The binder covers an arginine-rich surface of an HTH gntR-type domain-containing protein, where helices lie beside a pair of strands and the loop that joins them.

Target sequence: MSLAVRIDLDSPTPHYEQLRAQLAALVTAGDLADGQRLPTVRALANDLGIAPGTVARTYRDLEAAGLVTTRRRVGTLVTAPAATLSRAAVTDAAARFVRLARDHALTDTEIRDVVAAALLVDRRPGGEQPGDDRSGDDRSATVSAG

Starting design, a 91-residue minibinder: SKEEWELLEDNVYYAYAKFLGFGEAFKEPADILMEAHEKAVEKGAPDSSGKPYKILAKLIDEIYYAIENGELSAKKMKKIAKKYAKEIENL

Predicted structure:
Amino acid sequence: MSLAVRIDLDSPTPHYEQLRAQLAALVTAGDLADGQRLPTVRALANDLGIAPGTVARTYRDLEAAGLVTTRRRVGTLVTAPAATLSRAAVTDAAARFVRLARDHALTDTEIRDVVAAALLVDRRPGGEQPGDDRSGDDRSATVSAG
Amino acid sequence: SKEEWELLEDNVYYAYAKFLGFGEAFKEPADILMEAHEKAVEKGAPDSSGKPYKILAKLIDEIYYAIENGELSAKKMKKIAKKYAKEIENL
Repeated sequence: MSLAVRIDLDSPTPHYEQLRAQLAALVTAGDLADGQRLPTVRALANDLGIAPGTVARTYRDLEAAGLVTTRRRVGTLVTAPAATLSRAAVTDAAARFVRLARDHALTDTEIRDVVAAALLVDRRPGGEQPGDDRSGDDRSATVSAG
Repeated sequence: SKEEWELLEDNVYYAYAKFLGFGEAFKEPADILMEAHEKAVEKGAPDSSGKPYKILAKLIDEIYYAIENGELSAKKMKKIAKKYAKEIENL
């Protein structure tokens, strides 16, 4: 069960989003294997000191993103998308970046800020952007939800 | 078994989260579902051989069937949740 997940109670980021992002990263990095069962909602909620509803919301959102599958009487299983197999190089580069940043005494917050700034500068051609999302919830447009 | 109960409980939490994601109209059926869960525990549901567990499992089966077949209305889910919550309460 011991997932490398931590909730920062003082962060302005909601607890469910912190958890979702960390679990999504573990799945996409391959740290959680395809078909691996996640902890029960109750077990994870107890380990993290958060409400079971928060964990359940997170698992629902991960399933909507195609990263897990919830099955009746089996639990929530990791569903590794095909693109996850090609992410080893990205994961390795991220690890090297974090080591470099820590060698220069950056805090975790500063590291996240550097990555956020890099994302703004290196905008993906034709890709989905957080600030311009009309996916699925707008019935006048047919877009894929991400 | 303990494993069976934990998996059923996960299904309850999933259904709850699913209902809340559908919108405000589903809050009442979600609340009734959680009440049924609480009552089933009070009546001994962690014992997967008992009636409270079996009734709660039937409730979950019916909710999942409705989700799978696209038969999702707040009124229908409320009726399903009330039916089984009453069965548990009458134990």

The binder's first helix runs across this surface, from target T40 and R42 to A56 and R60, while its third helix meets the loop bearing target R72 and R73. All structures and outcomes here come from a structure prediction model, and none has been measured. Each mutant alters one binder residue in the running best and is compared with that design.

## Mutant 1: Y14→M

Binder Y14, in the first helix, hydrogen-bonds to target E63 and rests against E63 and T70. With methionine, computed binding goes up sharply. The new side chain settles among target V41, A56, Y59, R60 and T70, suggesting that a flexible, nonpolar group fits here better than a rigid ring. Binder K18 also gains a salt bridge to target E63. This mutant becomes the running best.

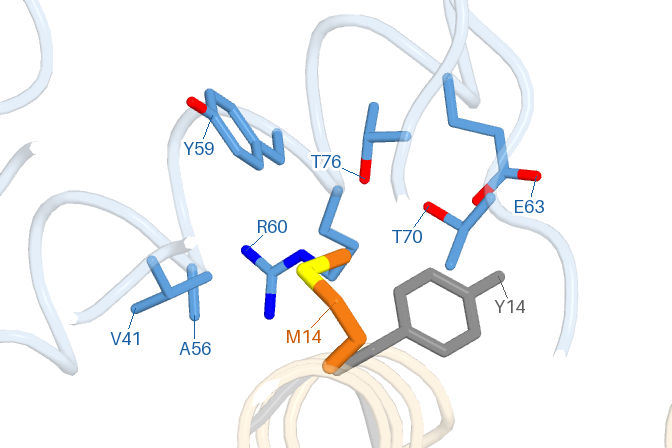
Y14→M, with the old side chain gray, the new one orange, and target residues including V41, Y59 and E63 blue. Only one of the repeated predictions is pictured each time, with dashes for its possible hydrogen bonds; the text follows the consensus of the predictions, so the two can differ.

## Mutant 2: D10→E

Binder D10 lies against target T40 and hydrogen-bonds to the backbone of V41. Lengthening it is predicted to impair binding. Glutamate keeps that bond and adds another to target T76, but binder M14 loses touch with target V41. The longer chain may fit this space awkwardly.

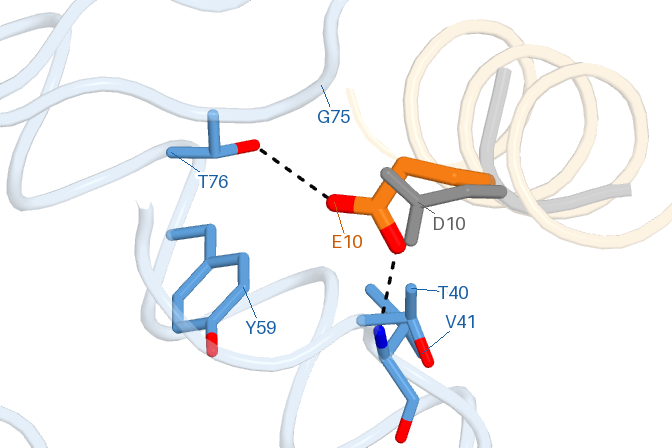
D10→E beside target T40, V41 and T76.

## Mutant 3: E9→Q

Binder E9 forms a salt bridge with target R42. Its neutral counterpart comes out behind in the prediction. Glutamine only grazes the arginine, so the negative charge probably holds this pair together.

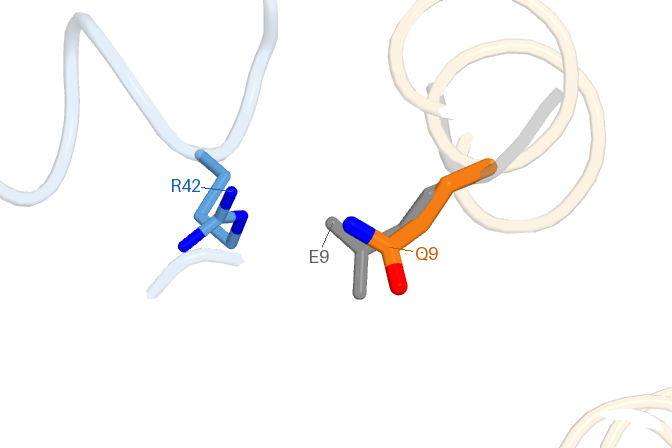
E9→Q with target R42.

## Mutant 4: A17→L

Binder A17 sits against target A56 and R60, its backbone hydrogen-bonded to the latter. The modelled interaction gets much weaker with leucine. Both neighbors remain in contact, but the backbone bond disappears, and binder L7 and M14 lose packing. The extra bulk seems to unseat the helix.

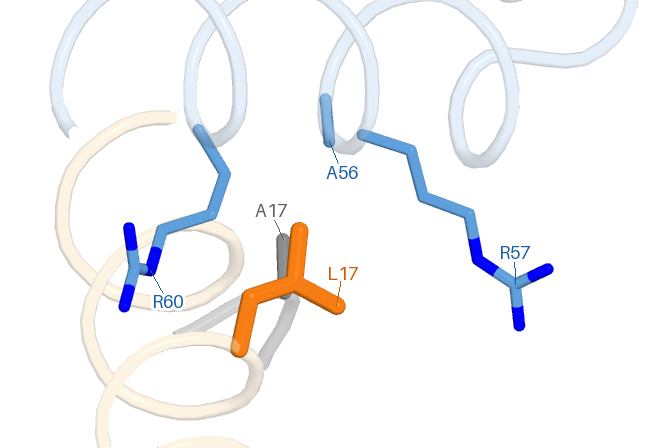
A17→L against target A56, R57 and R60.

## Mutant 5: D10→S

Serine replaces the binder aspartate that touches target T40 and bonds to the V41 backbone. Computed binding holds steady, and D10 stays. Serine makes the same backbone bond, which suggests that this link matters more than the charge.

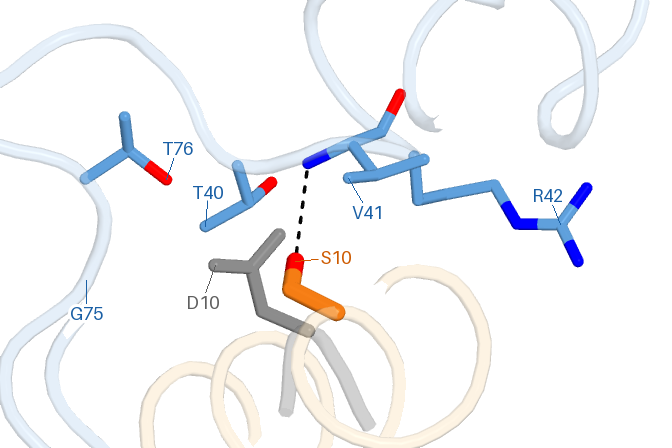
D10→S near target T40, V41 and R42.

## Mutant 6: K18→I

In the running best, binder K18 pairs with target E63 and leans on T70. Computed binding goes down with isoleucine. It makes only glancing contact with target R60 and E63, and the missing salt bridge is the likely cost.

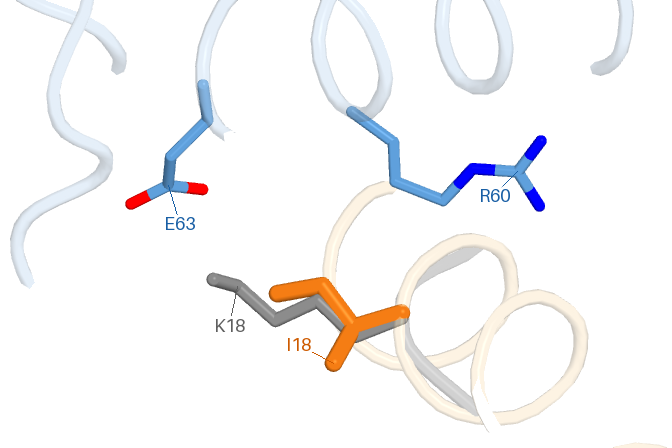
K18→I near target R60 and E63, with the old binder laid onto the new pose.

## Mutant 7: M14→I

Binder M14 contacts target V41, A56, Y59, R60 and T70. Isoleucine comes out about level in the prediction, so methionine is retained. The branched chain still reaches target V41, Y59 and T70, apparently enough nonpolar contact for this site.

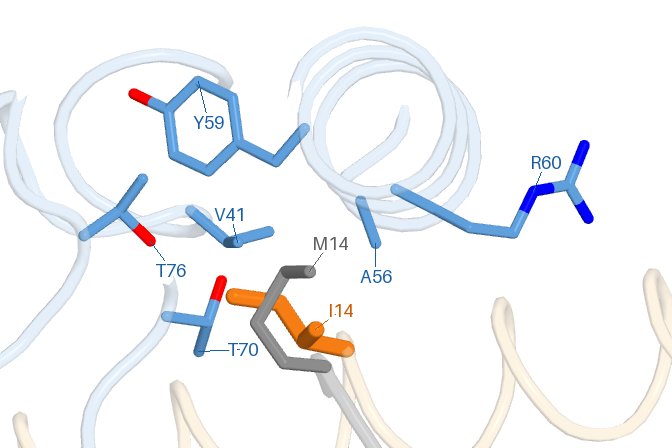
M14→I among target V41, A56, Y59, R60 and T70.

## Mutant 8: G21→D

Binder G21, further along the first helix, just brushes target R60. Aspartate here is computed to be unfavorable. It forms a salt bridge with R60, but that arginine loses its bond to the backbone of binder A17 and lies close to the positive binder K18. The new pairing may draw it out of a better arrangement.

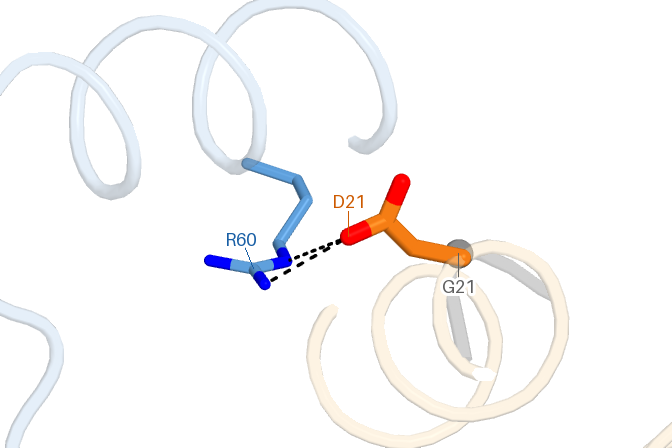
G21→D with target R60.

## Mutant 9: D10→L

Leucine takes the place of binder D10, next to target T40 and hydrogen-bonded to the V41 backbone. The mutant falls far behind in the prediction. Leucine touches target V41, T70 and G75 but cannot make the bond, probably leaving a polar backbone group covered without a partner.

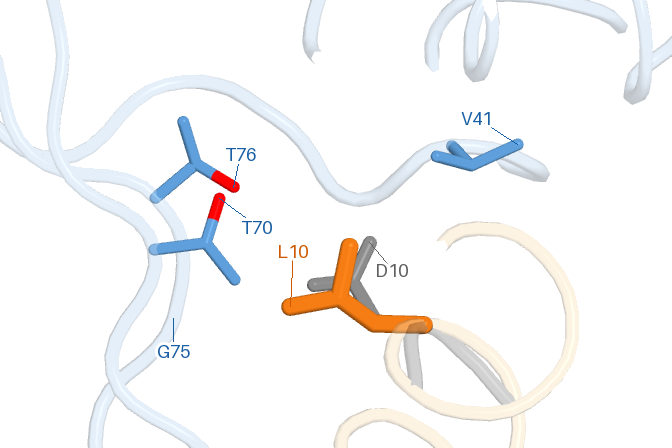
D10→L near target V41, T70 and G75, with the old binder overlaid on the new pose.

## Mutant 10: D61→P

Binder D61, in the third helix, makes salt bridges to target R72 and R73. Proline leaves computed binding essentially unchanged and is not adopted. It loses both bridges and scarcely reaches R72. The contacts do not explain this tolerance, particularly for a residue that often disrupts helices.

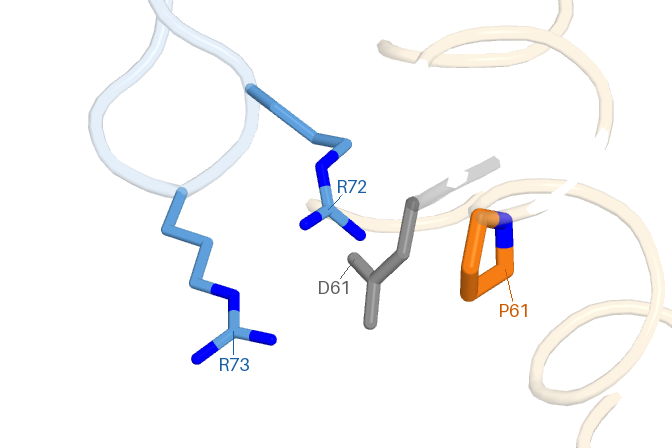
D61→P beside target R72 and R73.

## Mutant 11: N11→D

Binder N11 rests on target R72 and hydrogen-bonds to the backbone of R73. Aspartate is predicted to improve binding. Nearly identical in shape, it preserves both contacts and adds a salt bridge to target R73, which binder L8 now also touches. The gain plausibly comes from adding a complementary charge where the shape already fits. The mutation joins Y14→M in the running best.

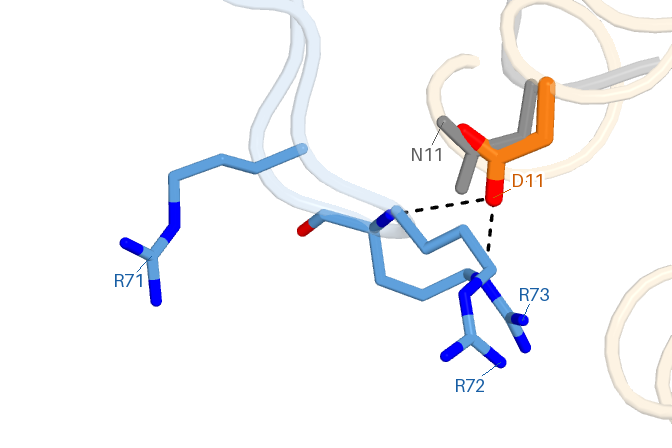
N11→D alongside target R71, R72 and R73.

## Mutant 12: E3→D

Near the binder's amino terminus, E3 has only marginal contact with target R37. Shortening it makes no real difference to predicted binding, and E3 remains. Aspartate finds no lasting partner, as suits a position at the fringe of the interface.

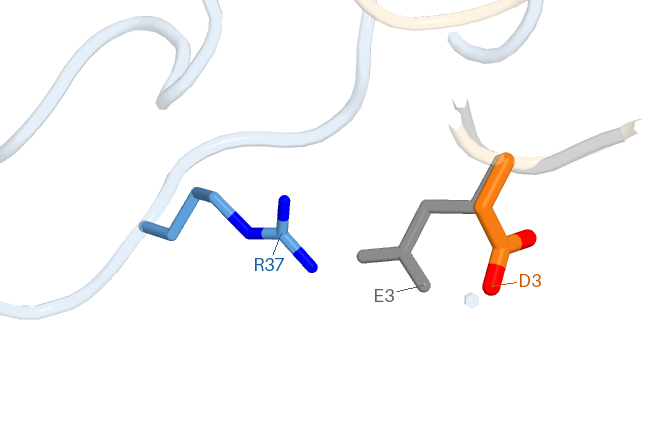
E3→D with target R37.

## Mutant 13: Y64→W

Binder Y64, in the third helix, lies against target R72. The modelled interaction is about as strong with tryptophan, which is not carried forward. The larger ring also reaches target T70, while binder L8 loses contact with target R73. Either aromatic face appears adequate against R72.

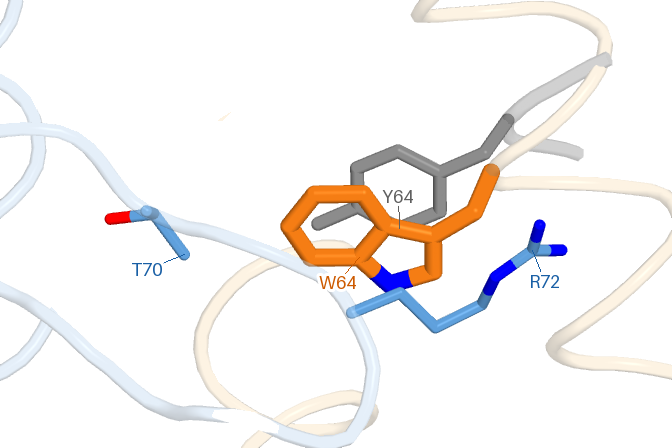
Y64→W against target T70 and R72.

## Mutant 14: D10→N

This mutation removes the charge from binder D10, the partner of target T40 and the V41 backbone. The computed effect is neutral, and the running best stands. Asparagine keeps both contacts, supporting the inference that a short hydrogen-bonding side chain suffices.

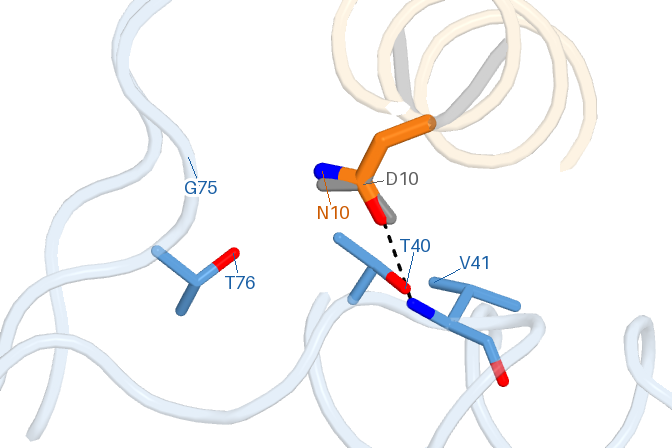
D10→N beside target T40 and V41.

## Mutant 15: I60→D

Binder I60 offers target R72 a nonpolar surface on the third helix. Aspartate is predicted to impair binding severely. Despite its opposite charge, it makes no stable target contact. The binder shifts, gaining contacts elsewhere but losing those of L7 and L8 with target R73 and of K18 with target E63. A charge here may disturb the packing that positions the helices.

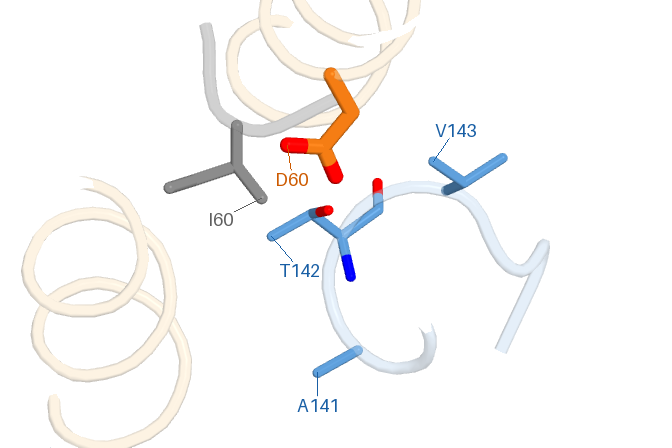
I60→D with target A141, T142 and V143, and the old binder superimposed on the new pose.

## Mutant 16: I60→V

Binder I60, which touches target R72, is trimmed by one carbon. Computed binding hardly moves, and isoleucine is kept. Valine only skims target R72 and R73, so nonpolar character seems to count for more here than close contact with the target.

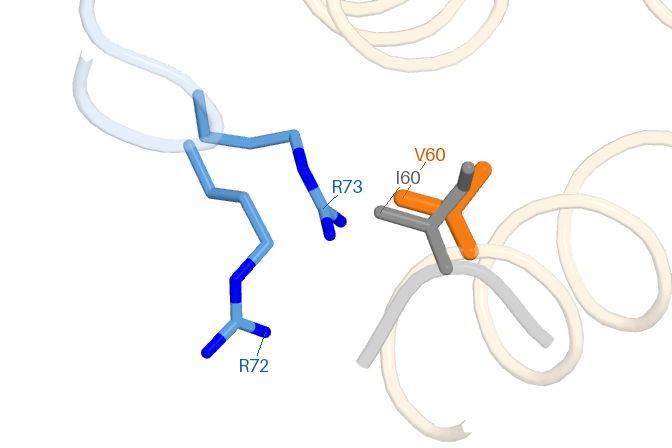
I60→V near target R72 and R73.

## Mutant 17: L7→W

Binder L7, early in the first helix, leans on target R73. With tryptophan, the modelled interaction gets weaker. The ring spreads across target R37, T40, R73, V74 and G75, while binder L8 parts from target R73. Crowding may outweigh the broader contact.

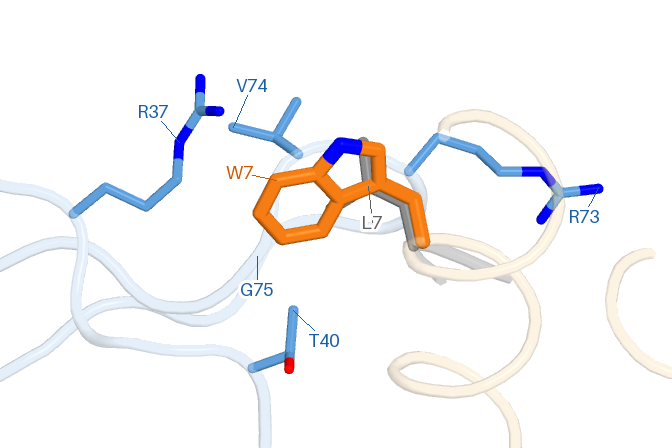
L7→W among target R37, T40, R73, V74 and G75.

## Mutant 18: E9→D

Binder E9 both lies along target R42 and pairs with its charge. The shorter acid comes out neither ahead nor behind in the prediction, so E9 stays. Aspartate gives up the packing but retains the salt bridge. Set beside the glutamine mutant, this points to charge as the important feature.

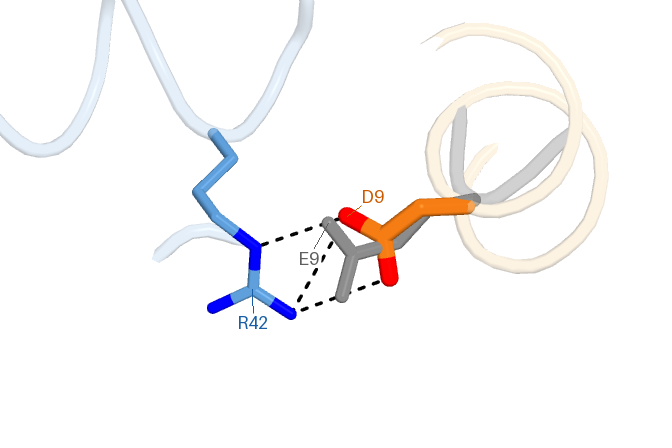
E9→D with target R42.

## What the target wants

The best design overall carries Y14→M + N11→D, and its predicted binding is far stronger than that of the start.

Final sequence: SKEEWELLEDDVYMAYAKFLGFGEAFKEPADILMEAHEKAVEKGAPDSSGKPYKILAKLIDEIYYAIENGELSAKKMKKIAKKYAKEIENL

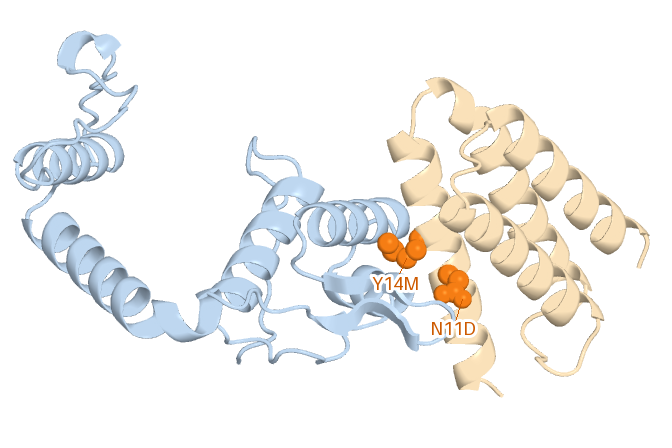
The final complex, with the target pale blue, the binder pale orange and the side chains of Y14→M + N11→D as orange spheres.

The predictions favor an interface carried mainly by the binder's first helix. Position 14 suits a nonpolar, nonaromatic side chain, methionine or isoleucine, against target Y59 and T70. Position 10 calls for a short polar residue that bonds to the backbone of target V41, and positions 17 and 21 do best staying small beside target R60. The favored charges are an acid at 9 for target R42, aspartate at 11 for target R73, and lysine at 18 for target E63. On the third helix, position 60 prefers a nonpolar residue, 64 accepts either ring tried, and the salt bridges of 61 appear dispensable.

The predictions disfavor tryptophan at binder position 7, leucine or glutamate at 10, tyrosine at 14, bulk at 17, and aspartate at 21 or 60. Even on this arginine-rich surface, an added acid is expected to help only where it preserves the surrounding packing and hydrogen bonds.